The target is a DUF3168 domain-containing protein from Hyphomicrobiales. The binding site is a β-sheet face and its bordering loops, where hydrophobic side chains lie among polar and charged ones.

Target sequence: MPSIETQIWLALKGRVQALVLSPTLPIAWPNETYIPSPTQNYLRVTHVPNVNRRLFIGSTEPHQRIGLLQVDVFAKKNQDASVAAEIAGQVAAWFPTDLRLTYGTVAVRITKAPDVAQAIADDTHWLVPTSVEYECFA

Starting minibinder, 64 residues: QYYPYSKKQMRYQVIIILRFFIRNNGDDDDYDDDYDDDYEAYRRLQRRFPRRFRELLRYFRRQQ

Predicted complex (target, then binder):
Amino acid sequence: MPSIETQIWLALKGRVQALVLSPTLPIAWPNETYIPSPTQNYLRVTHVPNVNRRLFIGSTEPHQRIGLLQVDVFAKKNQDASVAAEIAGQVAAWFPTDLRLTYGTVAVRITKAPDVAQAIADDTHWLVPTSVEYECFA
Amino acid sequence: QYYPYSKKQMRYQVIIILRFFIRNNGDDDDYDDDYDDDYEAYRRLQRRFPRRFRELLRYFRRQQ
């Protein structure tokens, strides 16, 4: 059985893998090489565990384990702004408040509507950060 | 090797992550984040939480 930390990541990863768009967008996973084409929309995933908050006096009782899943939308440039915004909106809708994601012994809950941030362009892509907050009691 | 974020994009990711971290860790006095531009938010976070800011920035610099 993998550690609680691994199970949390795998629960979140499984939900991202299940995202259906037509056509399906490539996903740049953490710590995996991914080289995008300038003509290709894609997602980039970053997992940012944050705090384990102690709730109970007993040393074996569960903690509230809080973190952030970033799902960055990288859209090709020179399109209407709604293209990237719609992709980000669909990502946000895929992680509704109180969604329960299970893996092994953990259940990860999405704690609020994801935040869709303002777009930031670079030379090749238009980035829209989408922030998914979660908690797990384990 | 490809690096996924421009300097501006990296700064914005740092802002997002630090705001989340502050909100959930209880290190925050009455921190007000009603700033209307990214540069002001970035500078405020740098001044208020200098150690955490430097750690994240060091991480992103190594990725470039």

All structures and binding effects described here are computational predictions, with no experimental measurement behind them. Each mutant is made from, and compared with, the best design so far, termed the reference, which is initially the starting minibinder.

## Mutant 1: I16Y

Binder Ile16, in helix 1, rests against target Pro129. The I16Y mutant is predicted to bind less avidly than the reference. It cannot be placed reliably on the target, possibly because tyrosine is too bulky for this part of the sheet.

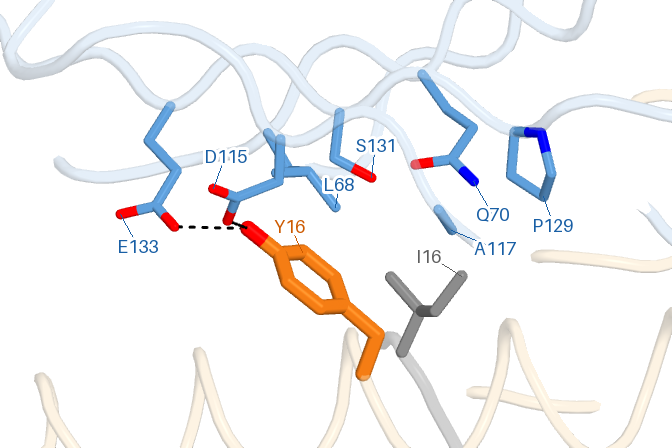
I16Y near target Leu68, Gln70 and Pro129, with the old side chain gray, the new one orange and target residues blue. Dashes in these pictures mark polar contacts in a single prediction; the text goes by what most predictions agree on, which may be fewer bonds.

## Mutant 2: Y2I

Tyr2, in the binder's N-terminal loop, contacts target Pro36. Y2I leaves predicted binding essentially unchanged. Isoleucine makes no persistent contact, suggesting that the original packing contributes little.

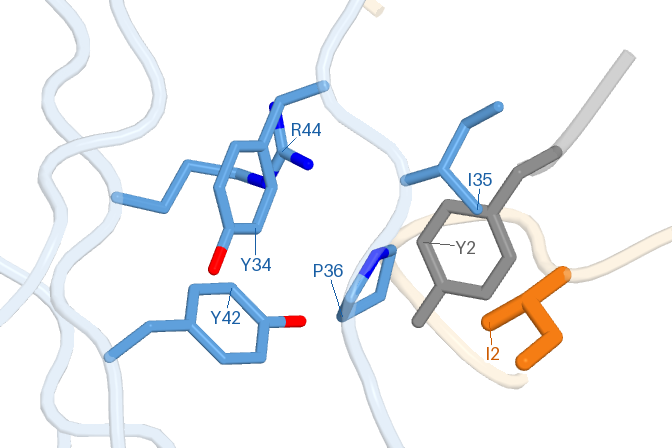
Y2I near target Tyr34, Ile35 and Pro36.

## Mutant 3: Q9E

Binder Gln9, in helix 1, hydrogen-bonds to the backbone of target Ile120 and lies against Ile120, Asp122 and Leu127. Modelled binding is diminished by Q9E. No dependable binding geometry emerges; a plausible cause is repulsion between the new carboxylate and target Asp122.

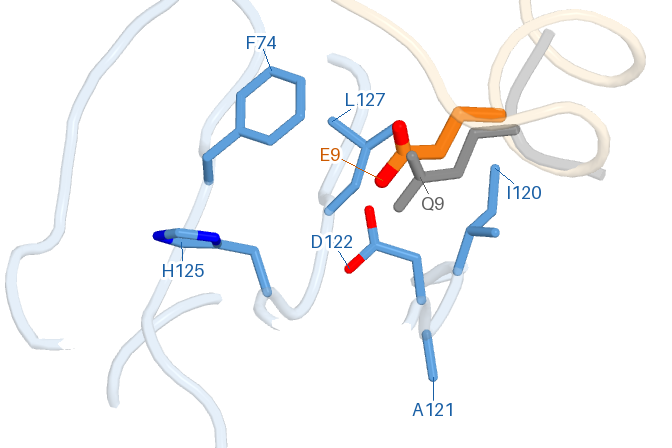
Q9E near target Ile120, Asp122 and Leu127.

## Mutant 4: K8W

Binder Lys8, in helix 1, leans on target Ile120. Predicted affinity stays about level with K8W. Tryptophan only grazes that residue, while binder Tyr12 gains a hydrogen bond to the backbone of target Gln118. The large ring apparently finds little surface to cover.

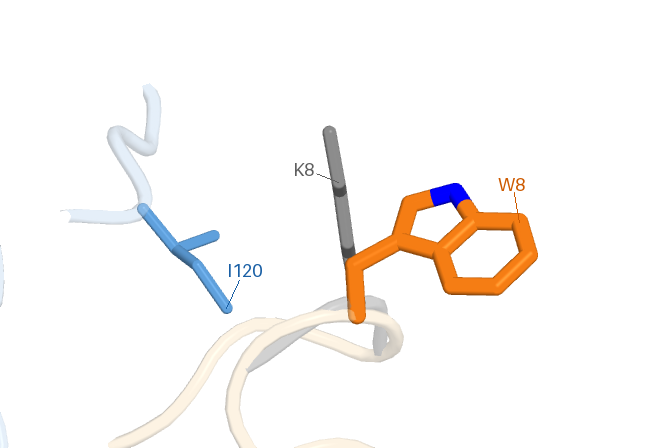
K8W beside target Ile120.

## Mutant 5: I16M

I16M replaces the binder's branched side chain at target Pro129 with a longer, flexible one. By prediction, this mutant may well bind less tightly than the reference. Its placement is uncertain. Together with I16Y, this suggests that compact shape matters here in addition to hydrophobicity.

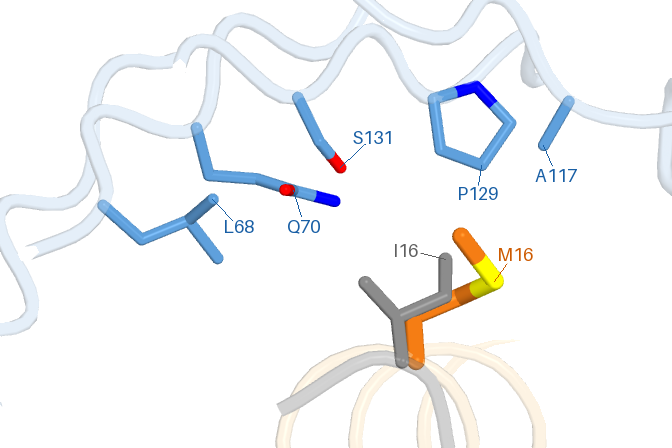
I16M near target Leu68, Ala117 and Pro129.

## Mutant 6: Q13S

Binder Gln13, in helix 1, hydrogen-bonds to Gln70 and Asp72 on the target sheet. The expected result of Q13S is poorer binding. The complex is ill defined, and serine is probably too short to reach these partners.

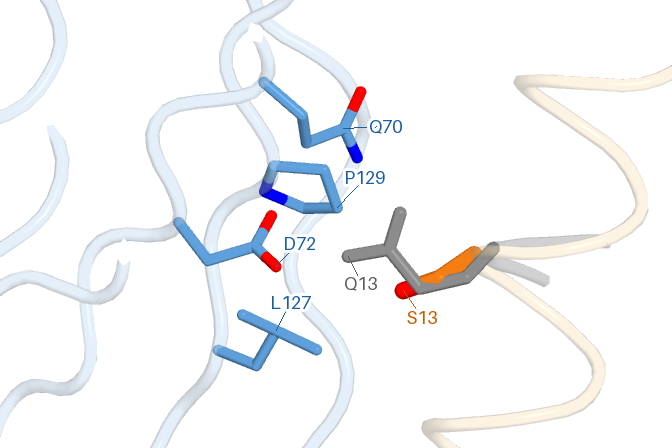
Q13S near target Gln70 and Asp72.

## Mutant 7: R23D

Binder Arg23, late in helix 1, forms a salt bridge with target Glu133. The R23D mutant is predicted to bind less avidly than the reference. No reliable arrangement is found, consistent with charge reversal turning attraction into repulsion.

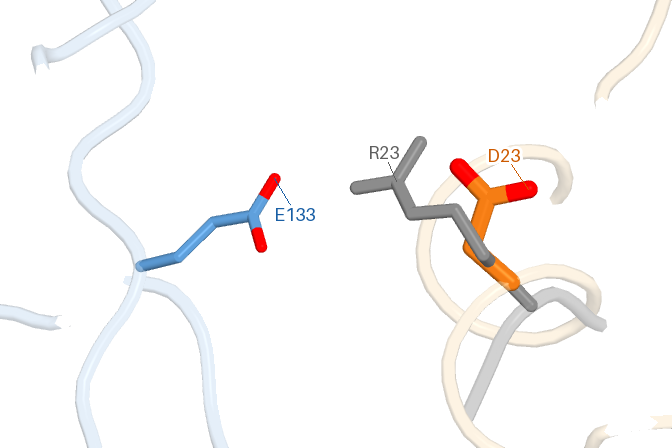
R23D beside target Glu133.

## Mutant 8: Q13Y

Q13Y puts an aromatic ring in place of the binder amide that bonds to target Gln70 and Asp72. The substitution weakens computed binding and leaves the binder's position unresolved. As both serine and tyrosine fare worse, the site appears to favor glutamine's length and hydrogen-bonding geometry.

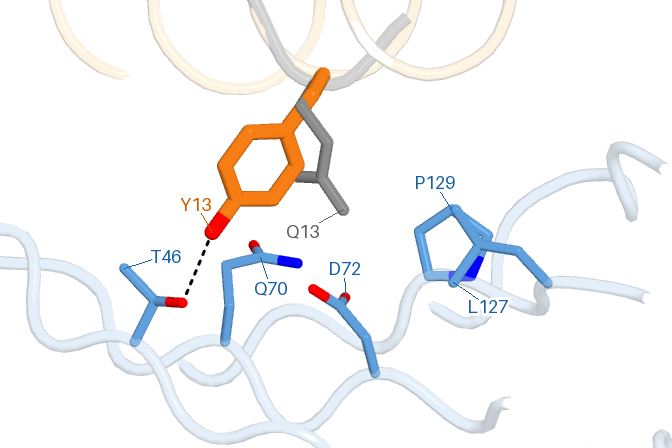
Q13Y near target Thr46, Gln70 and Asp72.

## Mutant 9: F21L

Binder Phe21, in helix 1, sits against target Asn50. Predicted binding is largely unaffected by F21L. Leucine keeps that contact, although binder Phe20 loses touch with target Ile66. An aromatic ring therefore seems dispensable at position 21.

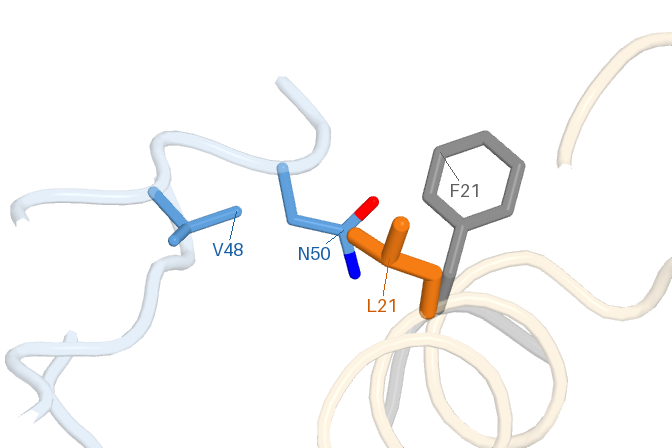
F21L near target Val48 and Asn50.

## Mutant 10: S6W

Binder Ser6, in the loop before helix 1, brushes target Asp122. Computed affinity falls with S6W. The mutant has no well-defined bound position, perhaps because an indole crowds the target loop.

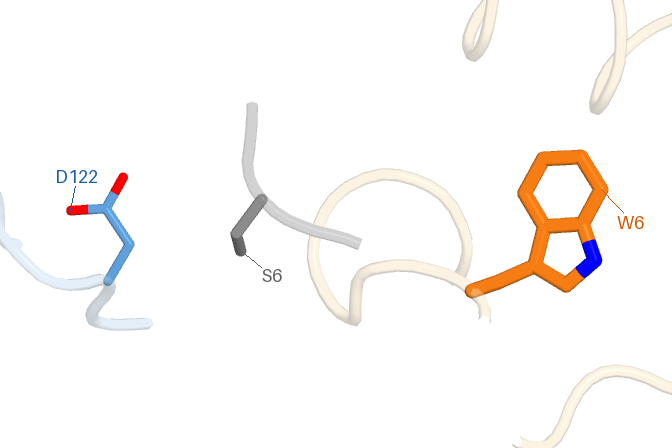
S6W near target Asp122, with the mutant superimposed on the earlier design's pose.

## Mutant 11: Q9G

Q9G removes the binder side chain that contacts target Ile120, Asp122 and Leu127. In the model, this mutant may well bind as tightly as the reference. The Gly9 backbone hydrogen-bonds to target Asp122, as do the backbone and side chain of binder Ser6. Binder Tyr12 gains a bond to the backbone of target Gln118, while binder Asn25 loses its bond to target Asn50. The new bonds may offset the losses.

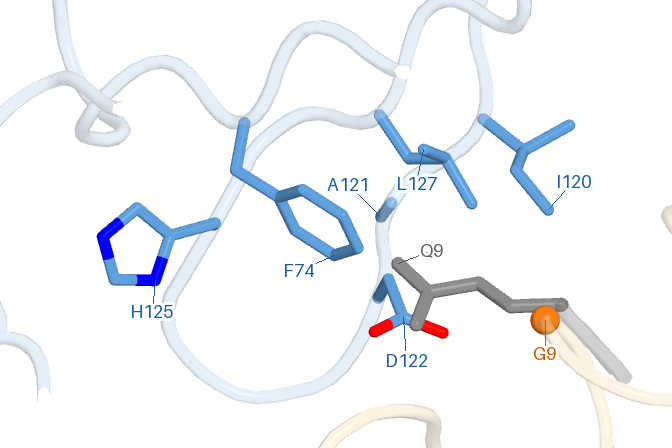
Q9G near target Ile120, Ala121 and Asp122.

## Mutant 12: Y2H

Y2H puts a smaller, more polar ring where binder Tyr2 meets target Pro36. The expected result is little change in binding. Like isoleucine, histidine forms no lasting contact, again implying a peripheral position.

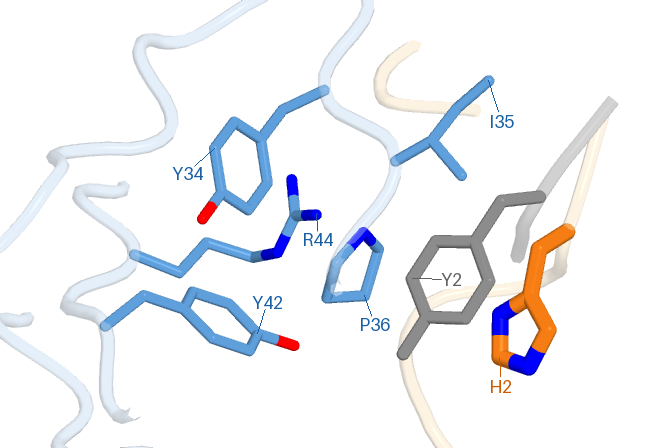
Y2H near target Pro36, Tyr42 and Arg44.

## Mutant 13: Y59R

Binder Tyr59, in helix 3, has no stable contact with the target. The Y59R mutant is predicted to bind more avidly than the reference and replaces it. Arginine hydrogen-bonds to the backbone of target Pro49, and binder Tyr2, Phe60 and Gln63 gain contacts with target Ile35, Thr46 and Pro30, respectively. A long donor reaching a backbone carbonyl may help anchor helix 3.

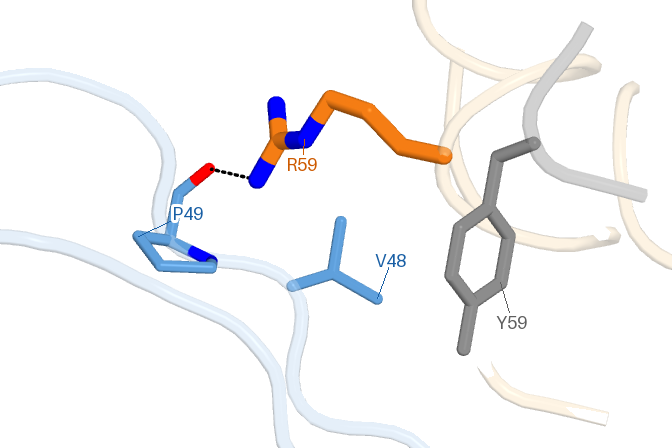
Y59R near target Val48 and Pro49, with the old binder superimposed on the new pose.

## Mutant 14: Q63F

In the new reference, binder Gln63 in helix 3 touches target Pro30 and Thr46. Its backbone bonds to that of target Asn31, and its side chain to the backbone of target His47. Q63F weakens predicted binding. Phenylalanine holds none of these contacts, and binder Phe60 and Gln64 lose their interactions with target Thr46. The amide probably helps secure the binder's C-terminal end.

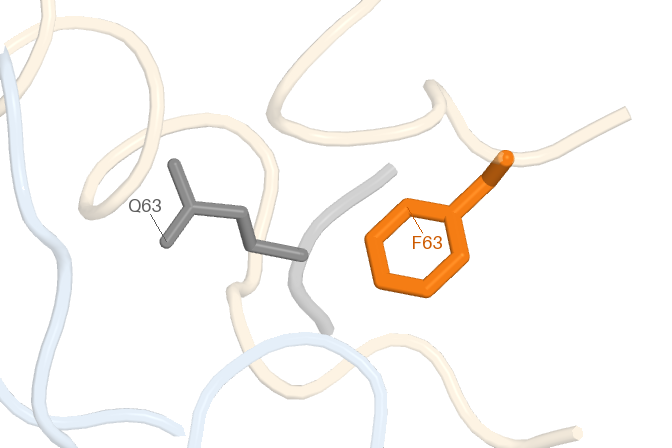
Q63F, with the old binder superimposed on the new pose and no target residue near enough to draw.

## Mutant 15: Y35P

Binder Tyr35 lies in a loop and makes no sustained target contact. Modelled binding is essentially unaffected by Y35P. Proline also stays off the target, while binder Asn25 loses its contacts with target Asn50 and Val51, which may therefore matter little.

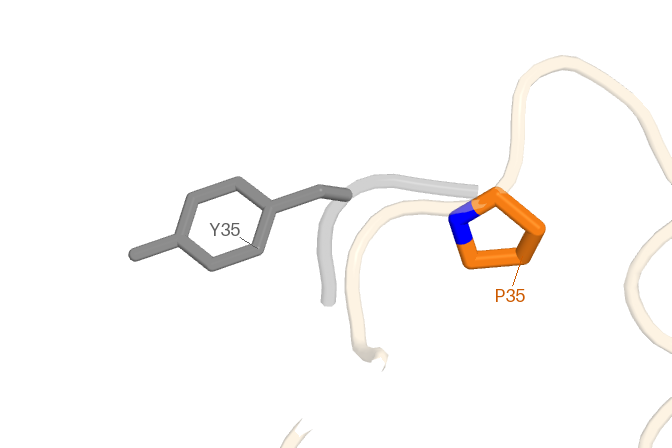
Y35P, with the old binder overlaid on the new pose and no target residue close enough to show.

## Mutant 16: Y12R

Binder Tyr12, in helix 1, lies against target Ala117, Ile120 and Pro129. Predicted affinity rises with Y12R, making Y12R+Y59R the reference. Arginine retains the Ile120 contact and hydrogen-bonds to the backbone of target Gln118, while binder Asn24 loses contact with target Ile66. An aliphatic stem with a charged tip may suit this loop. However, tyrosine bonds to the same backbone in K8W and Q9G without net benefit, so that bond alone may not explain the gain.

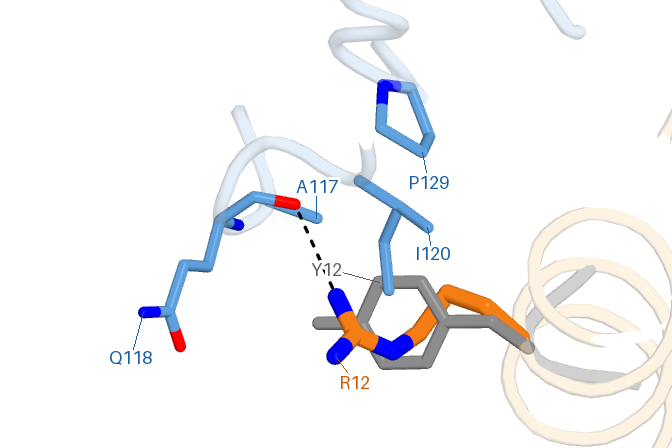
Y12R near target Ala117, Gln118, Ile120 and Pro129.

## Mutant 17: Q9M

Binder Gln9 still bonds to the backbone of target Ile120 and contacts Ile120, Asp122 and Leu127. The Q9M mutant is expected to bind more tightly than the reference and is carried forward. Methionine gives up the hydrogen bond, keeps the packing and adds target Ala121. Given the glutamate and glycine results, nonpolar packing seems more useful here than the original bond.

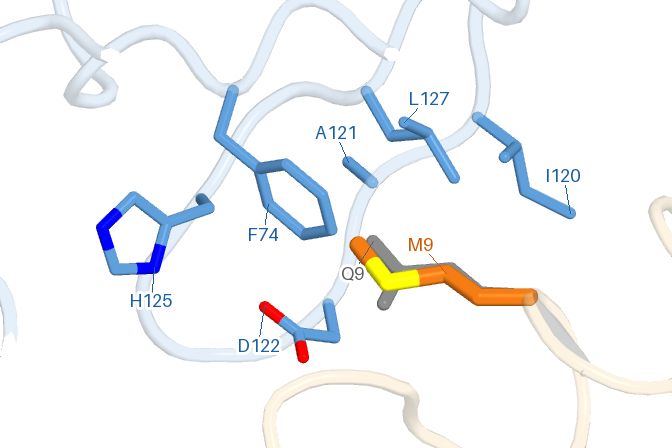
Q9M near target Ile120, Ala121, Asp122 and Leu127.

## Best design and target preferences

The best design overall is Q9M+Y12R+Y59R. It is predicted to bind far better than the starting minibinder, and its interface is modelled with confidence.

Final sequence: QYYPYSKKMMRRQVIIILRFFIRNNGDDDDYDDDYDDDYEAYRRLQRRFPRRFRELLRRFRRQQ

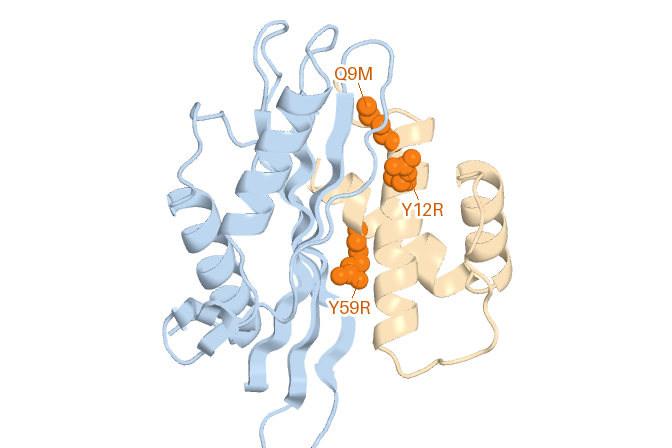
The final complex, with the target pale blue, the binder pale orange and side chains that differ from the start as orange spheres.

The predictions favor an interface carried by binder helix 1, with glutamine at 13 for target Gln70 and Asp72, compact isoleucine at 16 for target Pro129, and a positive charge at 23 for target Glu133. Binder Tyr5, Ile17 and Phe20 also lie against the sheet, although their importance is untested.

Along the target loop around Ile120, the predictions prefer a flexible nonpolar methionine at binder position 9 and arginine at 12. In helix 3, they favor side chains that donate hydrogen bonds to the target backbone, namely Arg59 and Gln63.

Binder positions 2, 8, 21 and 35 tolerate the substitutions tried, without predicted gain. The changes to avoid, on these predictions, are acidic residues at 9 or 23, a bulky ring at 6, serine or tyrosine at 13, longer side chains at 16, and a nonpolar ring at 63.